Student: A methionine sits in a loop at the binding site of my target, an HTH araC/xylS-type domain-containing protein from Bacteroidota. My binder is a nanobody, with residues numbered sequentially along each chain.

Target: MTYYQHIVLNLHRRLYPNEDIRARIIQAKRYIDRHYYLALSLDKMASEVFLSKFHFIRIYRKYYGKTPYAYLKEVRLARAKELLRSGMPIKDVCYAVGFDSIPSFTRLYKEWTGTSPGKQMSNSG

Starting nanobody: QVQLQESGGGLVQAGGSLRLSCAASGSISEIYLVGWYRQAPGKQREFVAISFVRGTSYAGSVKGRFTISRDNAKNTVYLQMNSLEPEDTAVYYCNVLLPPDLYWGQGTQVTVSA

Folding the sequences together gives this model.
């Protein structure tokens, strides 16, 4: 851990002294990690940690630097990459990781990786 | 630690049948998604079959001959392979998604003689 990272962590602790809120946001990230493949709404995620939707989004972004939905998309796309490399058909990968729309999945995947799902499958490296 | 064990492979005559099994042990969660893949000597691994709550798909080369199924009580998945041909000769691998993680089996050899 660099000196800069240490200073940021100490500042963060002083700005957010409520350990109960900190524990809830850690629980929220863990919930997303474990349930990304389901139809996950902001209301559902916020309710799992006993926060209102807007309070949840604001606090989550403060702690993790991205919105809960941005994180969810990231987790889904990372798993999708593994499944595409295994040879699983694109439409099945899309639905297996929790996306509802193949065109939307394809666009997001290319934006995130720089490579289309089809090219990822043919390029097993 | 989750482990997958494939079994049911072996030597069979063309036109015959085999049933592959893939048993998951060491898992708390149920199997969400199962896939079967195969790799013949000198060839790239190819998709054979997949099953999860939102769909079941087969490779065109095996459609109508192979059937994927599961027994969640035993945490075991199956591939019924009928009308086998020499071109089906390969090492067969299962993989499973036991959320949040994906696991691969070690493979089982299927050899189809003319």
């Amino acid at each position: 851990m660099t000196y800069y990272q240490h200073i940021v962590l100490n500042l963060h602790r002083r700005l957010y002294p409520n350990e109960d809120i900190r524990a809830r946001i850690i629980q929220a990230k863990r919930y997303i990690d474990r349930h990304y493949y389901l139809a996950l709404s902001l209301d559902k995620m916020a309710s799992e940690v006993f926060l209102s939707k807007f309070h949840f989004i604001r606090i989550y972004r403060k702690y993790y630097g991205k919105t809960p939905y941005a994180y969810l998309k990231e987790v889904r796309l990372a798993r999708a990459k593994e499944l595409l490399r295994s040879g699983m058909p694109i439409k099945d990968v899309c639905y297996a990781v929790g996306f509802d729309s193949i065109p939307s999945f394809t666009r997001l995947y290319k934006e995130w990786t720089g490579t289309s799902p089809g090219k990822q499958m043919s390029n097993s490296g | 630690q989750v482990q997958l064990q494939e079994s049911g492979g072996g030597l069979v005559q063309a036109g015959g049948s085999l049933r592959l099994s893939c048993a998951a042990s060491g898992s708390i969660s149920e199997i969400y998604l199962v896939g079967w893949y195969r790799q013949a000597p000198g060839k790239q691994r190819e998709f054979v079959a997949i099953s999860f709550v939102r769909g079941t798909s087969y490779a065109g080369s095996v459609k109508g001959r192979f059937t994927i199924s599961r027994d969640n009580a035993k945490n075991t998945v199956y591939l019924q392979m009928n009308s086998l041909e020499p071109e089906d000769t390969a090492v067969y691998y299962c993989n499973v998604l036991l959320p949040p993680d994906l696991y691969w089996g070690q493979g089982t050899q299927v050899t189809v003689s003319a």

Tutor: That methionine is the target's M88. Every structure here is modeled, and every verdict on binding is a prediction, not a measurement.

Student: Take G55Y with P99I. The binder's G55 in CDR2 has no steady contact, while P99 in CDR3 rests on the target's Y37. Does this mutant reduce predicted binding?

Tutor: No, it increases it, and becomes the parent sequence. Y55 packs against and hydrogen-bonds to the target's D92, and I99 spreads across its R34, Y36 and Y37. The larger side chains probably cover more surface, though neither edit alone can take the credit.

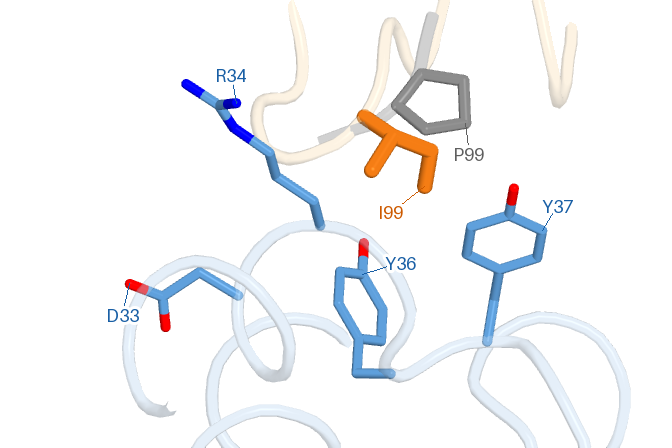
P99I beside the target's R34, Y36 and Y37, with the old side chain gray, the new one orange and target residues blue. In every panel, a dashed line is a polar contact in that particular model; a bond that most other predictions lack is treated as absent in the text.

Student: In CDR1, Y32 lies against the target's Y37 and A96, hydrogen-bonding to the A96 backbone, and L33 touches M88. Is Y32F with L33M predicted to strengthen or weaken binding?

Tutor: To weaken it greatly, with no reliable pose. Phenylalanine lacks the hydroxyl likely making that bond, and methionine is floppier than leucine; either could matter.

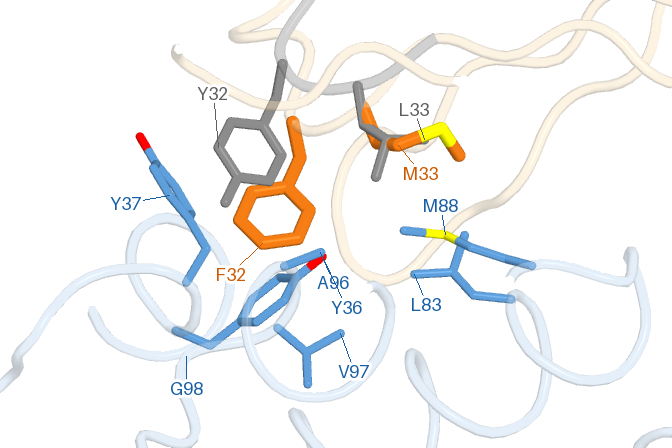
Y32F and L33M laid onto the earlier pose, near the target's Y37, L83, M88 and A96.

Student: In CDR3, D101 forms a salt bridge with the target's R79, and L102 touches its E82 and L83. Does binding get worse or better with D101T and L102Q?

Tutor: Much worse, most likely. The model cannot place this mutant confidently. It gives up both a charge and a hydrophobic side chain, so the cause is unresolved.

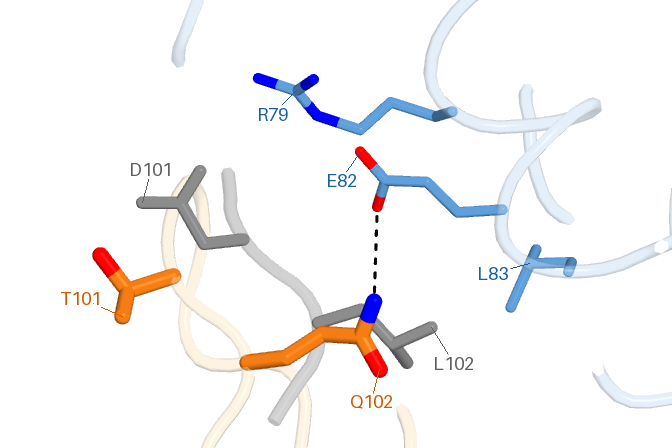
D101T and L102Q near the target's R79, E82 and L83.

Student: Y32 and I99 both lean on the target's Y37. Is predicted binding enhanced by Y32V with I99K?

Tutor: No, sharply diminished, with no trustworthy pose. Valine removes the ring and hydroxyl, while lysine may put a positive charge near the target's R34.

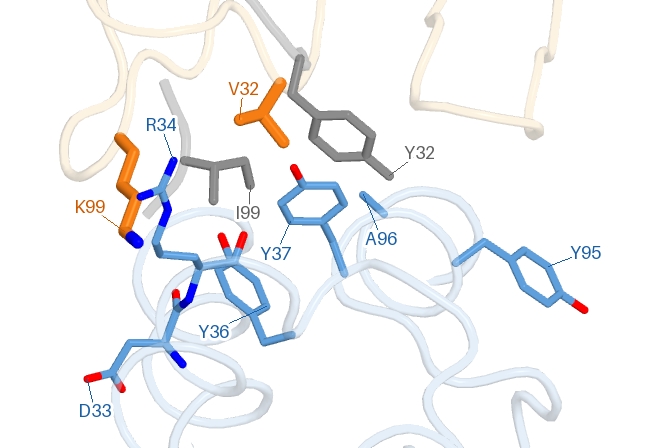
Y32V and I99K near the target's R34, Y37 and A96.

Student: I'm tempted to drop L33V, which alters a contact with the target's M88. Would I miss a better binder?

Tutor: No, drop it; predicted binding declines steeply and the pose becomes uncertain. This single edit keeps the side chain hydrophobic, so leucine's reach or shape probably matters.

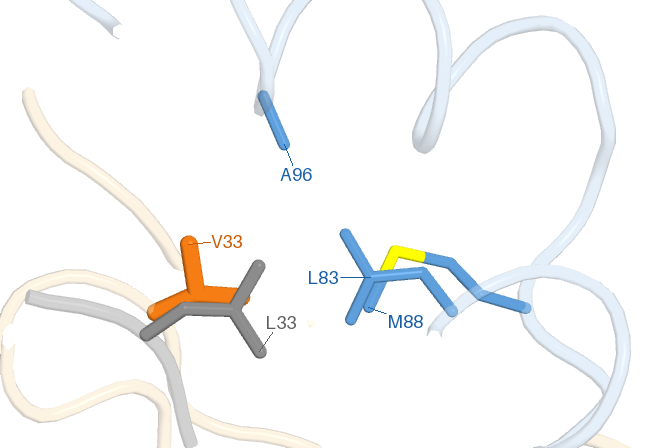
L33V near the target's L83, M88 and A96.

Student: F52 in CDR2 sits against the target's M88, Y95 and A96. Does F52L reduce predicted binding?

Tutor: Yes, greatly. Leucine keeps only the A96 contact, which suggests that spanning all three takes a broad ring.

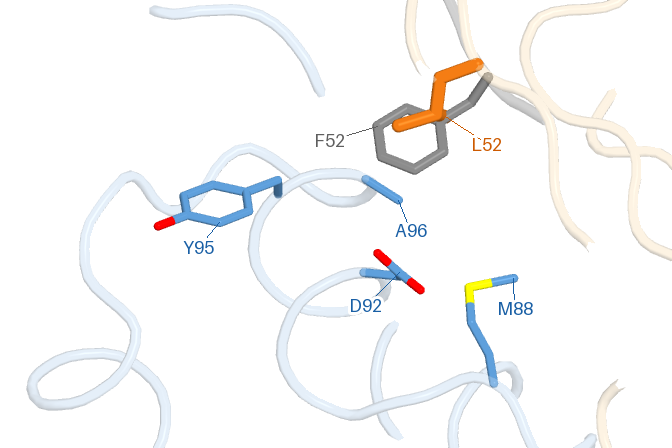
F52L near the target's M88, D92, Y95 and A96.

Student: Also in CDR2, I50 touches the target's M88 and D92, and Y55 bonds to D92. Is I50Q with Y55Q predicted to strengthen or weaken binding?

Tutor: To weaken it severely, without a dependable pose. Long, flexible glutamines may fit poorly where a branched side chain and a ring sat.

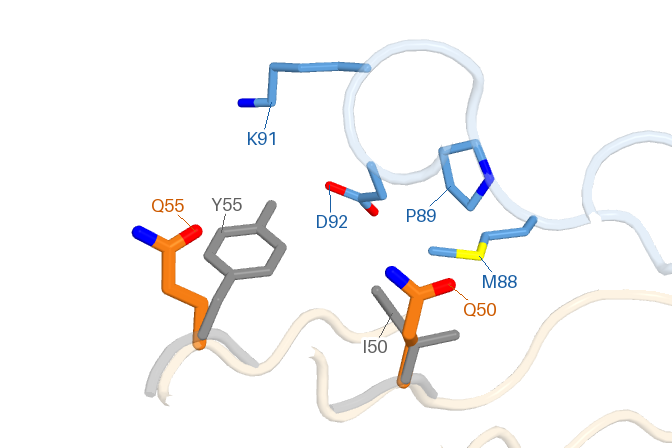
I50Q and Y55Q laid onto the earlier pose, near the target's M88 and D92.

Student: F52L with D101E changes the ring on the target's M88 and the salt bridge to its R79. Worse binding or better?

Tutor: Far worse, most likely, and no convincing pose emerges. F52L is costly by itself, so this says little about glutamate.

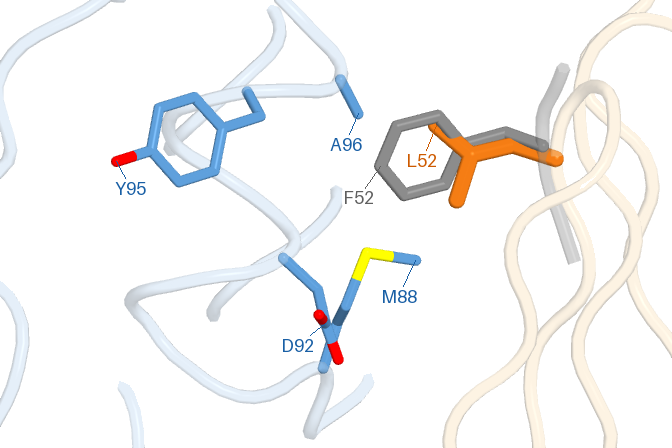
F52L beside the target's M88, Y95 and A96.

Student: V34 in CDR1 has no steady contact, while I99 covers the target's R34, Y36 and Y37. Is predicted binding enhanced by V34M with I99G?

Tutor: No, heavily diminished. G99 only grazes those residues, and the binder's framework R45 loses its bonds to the target's backbone at R85 and S86. Lost packing is a plausible cause, though M34, still without steady contact, might disturb the nanobody itself.

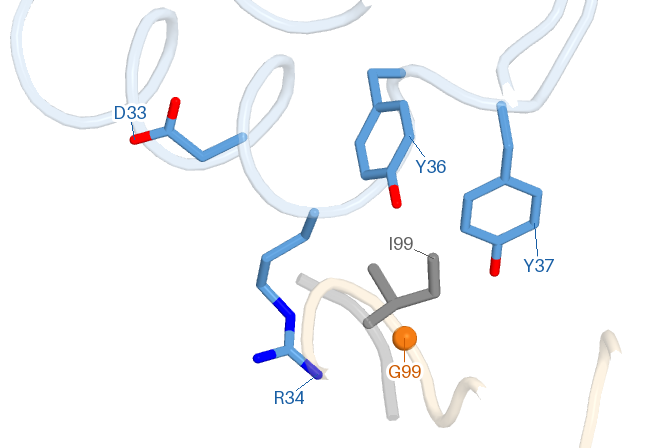
I99G near the target's R34, Y36 and Y37.

Student: Y32 bonds to the target's A96 backbone, and Y55 to its D92. Would dropping Y32S with Y55F mean missing a better binder?

Tutor: No; predicted binding falls a long way, with no credible pose. Serine is probably too short to stand in for tyrosine, and F55 has no hydroxyl to offer D92.

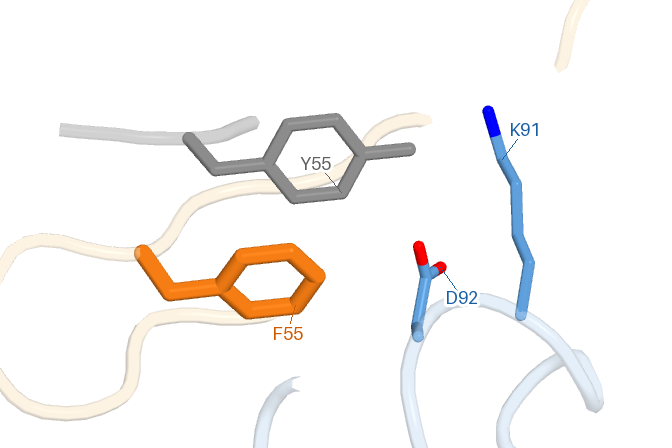
Y55F near the target's K91 and D92.

Student: I50 lies against the target's M88 and D92. Does I50T reduce predicted binding?

Tutor: No, it increases it, giving a new parent sequence. T50 keeps both contacts. The binder's L33 now reaches the target's L83 and F52 reaches D92, although Y55 lets go of D92. Threonine, branched like isoleucine but smaller and more polar, may suit this border between hydrophobic and acidic surface.

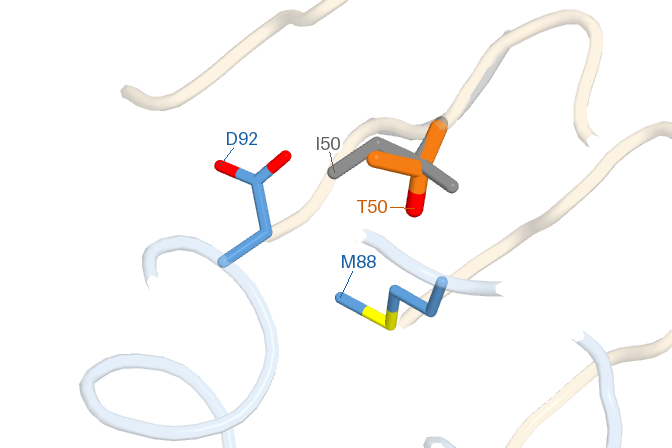
I50T beside the target's M88 and D92.

Student: D101 pairs with the target's R79. Is D101W predicted to strengthen or weaken binding?

Tutor: Neither; it stays about the same, so the parent sequence stands. W101 merely brushes R79, and the binder's Q44 gains a bond to the target's S122 backbone. The salt bridge looks dispensable, making L102Q the likelier culprit in the D101T and L102Q mutant.

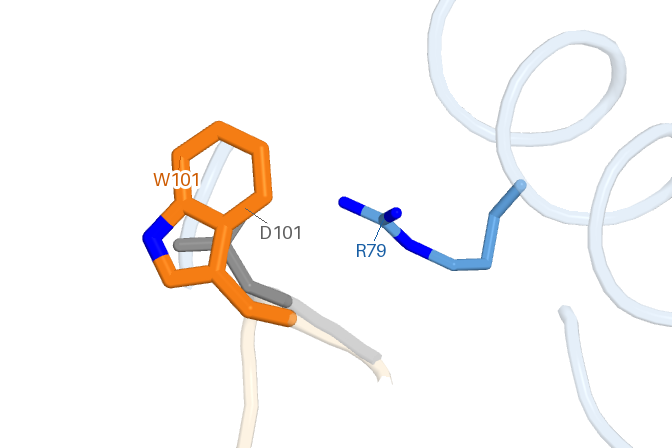
D101W near the target's R79.

Student: R54 in CDR2 has no steady contact in this parent, and the backbone of P100 in CDR3 bonds to the target's R79. Does binding get worse or better with R54G and P100E?

Tutor: Better, most likely, and both edits enter the parent sequence. G54 has no steady contact either, and E100 hardly meets the target's D33, R34 and R79. Y55 regains D92, and the backbone bond of I99 moves from the target's R34 to Y36. The loops may settle differently, but the edited residues' own contacts don't explain the gain.

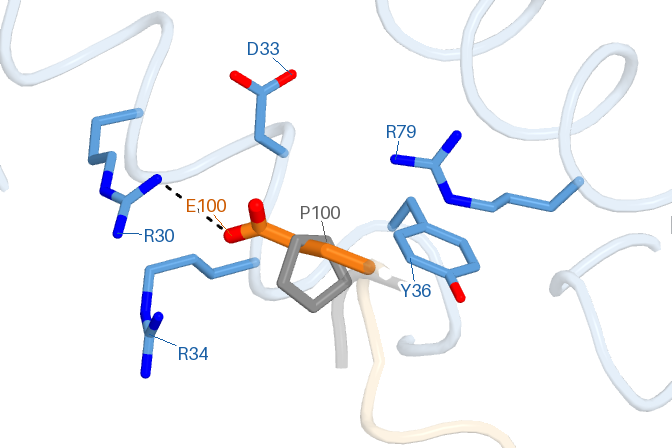
P100E near the target's D33, R34 and R79.

Student: Neither T56 in CDR2 nor D101 now touches the target steadily. Is predicted binding enhanced by T56I with D101R?

Tutor: No, essentially unaltered, and neither edit is kept. Both new side chains also lack steady contacts, presumably why even a charge reversal is tolerated.

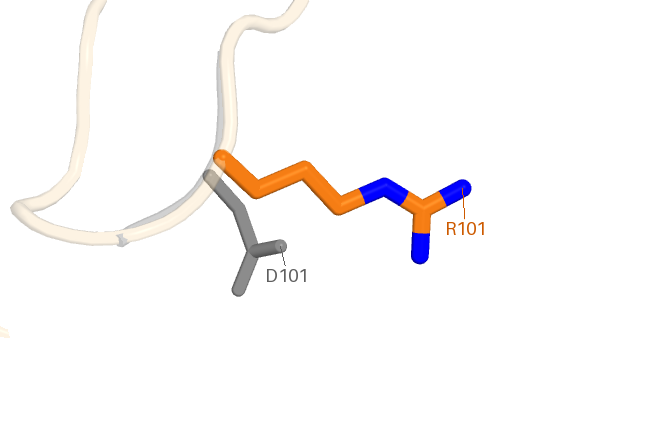
D101R, with no target residue close enough to be drawn.

Student: Y32 still bonds to the target's A96 backbone, and Y55 bonds to its D92 while touching Y95. Would dropping Y32F with Y55F mean missing a better binder?

Tutor: No, drop it; predicted binding declines sharply. The rings still touch the target's Y37 and D92 respectively, but both hydrogen bonds vanish. At least one hydroxyl seems important. I suspect Y32's, since the I50T mutant improves without the Y55 bond.

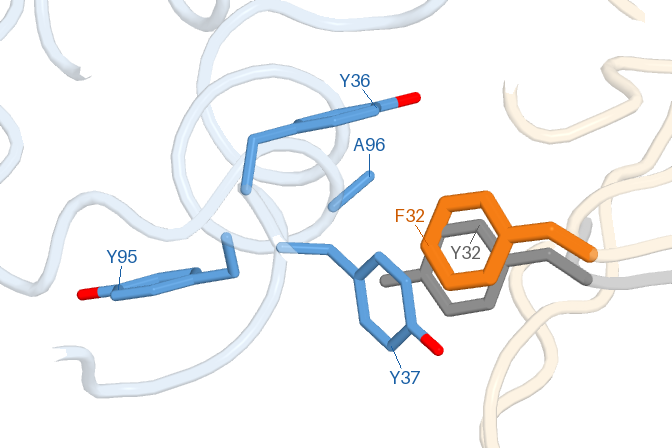
Y32F near the target's Y37, Y95 and A96.

Student: I99 touches the target's R34 and Y37 and bonds through its backbone to Y36, while E100 makes only glancing contact. Does restoring both prolines, I99P with E100P, reduce predicted binding?

Tutor: No, it holds, and the parent sequence stays. P99 keeps the packing but loses the Y36 bond. P100 touches the target's D33 and bonds to R79, and the D101 salt bridge returns. These exchanges apparently balance, hinting that the CDR2 edits account for much of the progress.

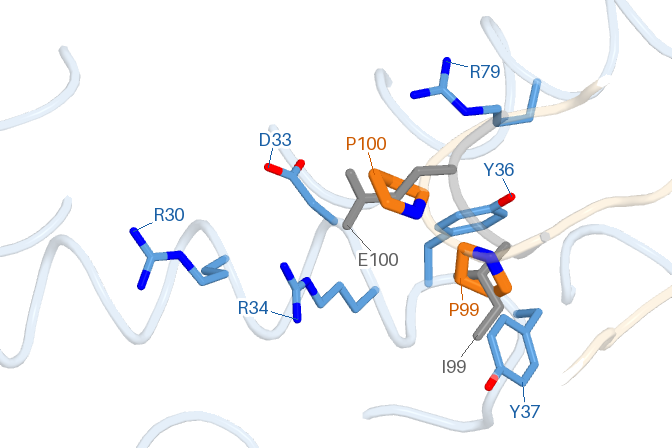
I99P and E100P near the target's D33, R34, Y37 and R79.

Student: Which design comes out best overall?

Tutor: The one carrying I50T, R54G, G55Y, P99I and P100E. Its modeled interface is confident, and it is predicted to bind far better than the start.

Final nanobody: QVQLQESGGGLVQAGGSLRLSCAASGSISEIYLVGWYRQAPGKQREFVATSFVGYTSYAGSVKGRFTISRDNAKNTVYLQMNSLEPEDTAVYYCNVLLIEDLYWGQGTQVTVSA

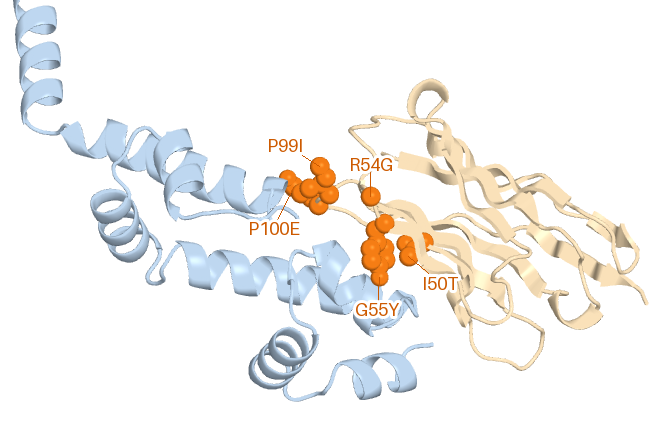
The final complex, with the target pale blue, the binder pale orange and side chains that differ from the start as orange spheres.

Student: So what does this target want from a binder?

Tutor: The predictions favor close packing around its M88, supplied by leucine at binder position 33, phenylalanine at 52 and a compact threonine at 50. They favor tyrosine at 32, bonding to the target's A96 backbone, and tyrosine at 55, joining S57 at the target's D92, though neither tyrosine is edited alone. Position 99 suits isoleucine or proline against the target's Y37. The binder's framework Y37, R45, F47 and W104 line the target's R85 to P89 stretch, but their alternatives are untested.

Positions 56, 100 and 101 look forgiving. Avoid shrinking L33 or F52, or removing the hydroxyls at 32 and 55 together. On the weaker evidence of paired edits, be wary of glutamine at 50, 55 or 102, and of glycine or lysine at 99.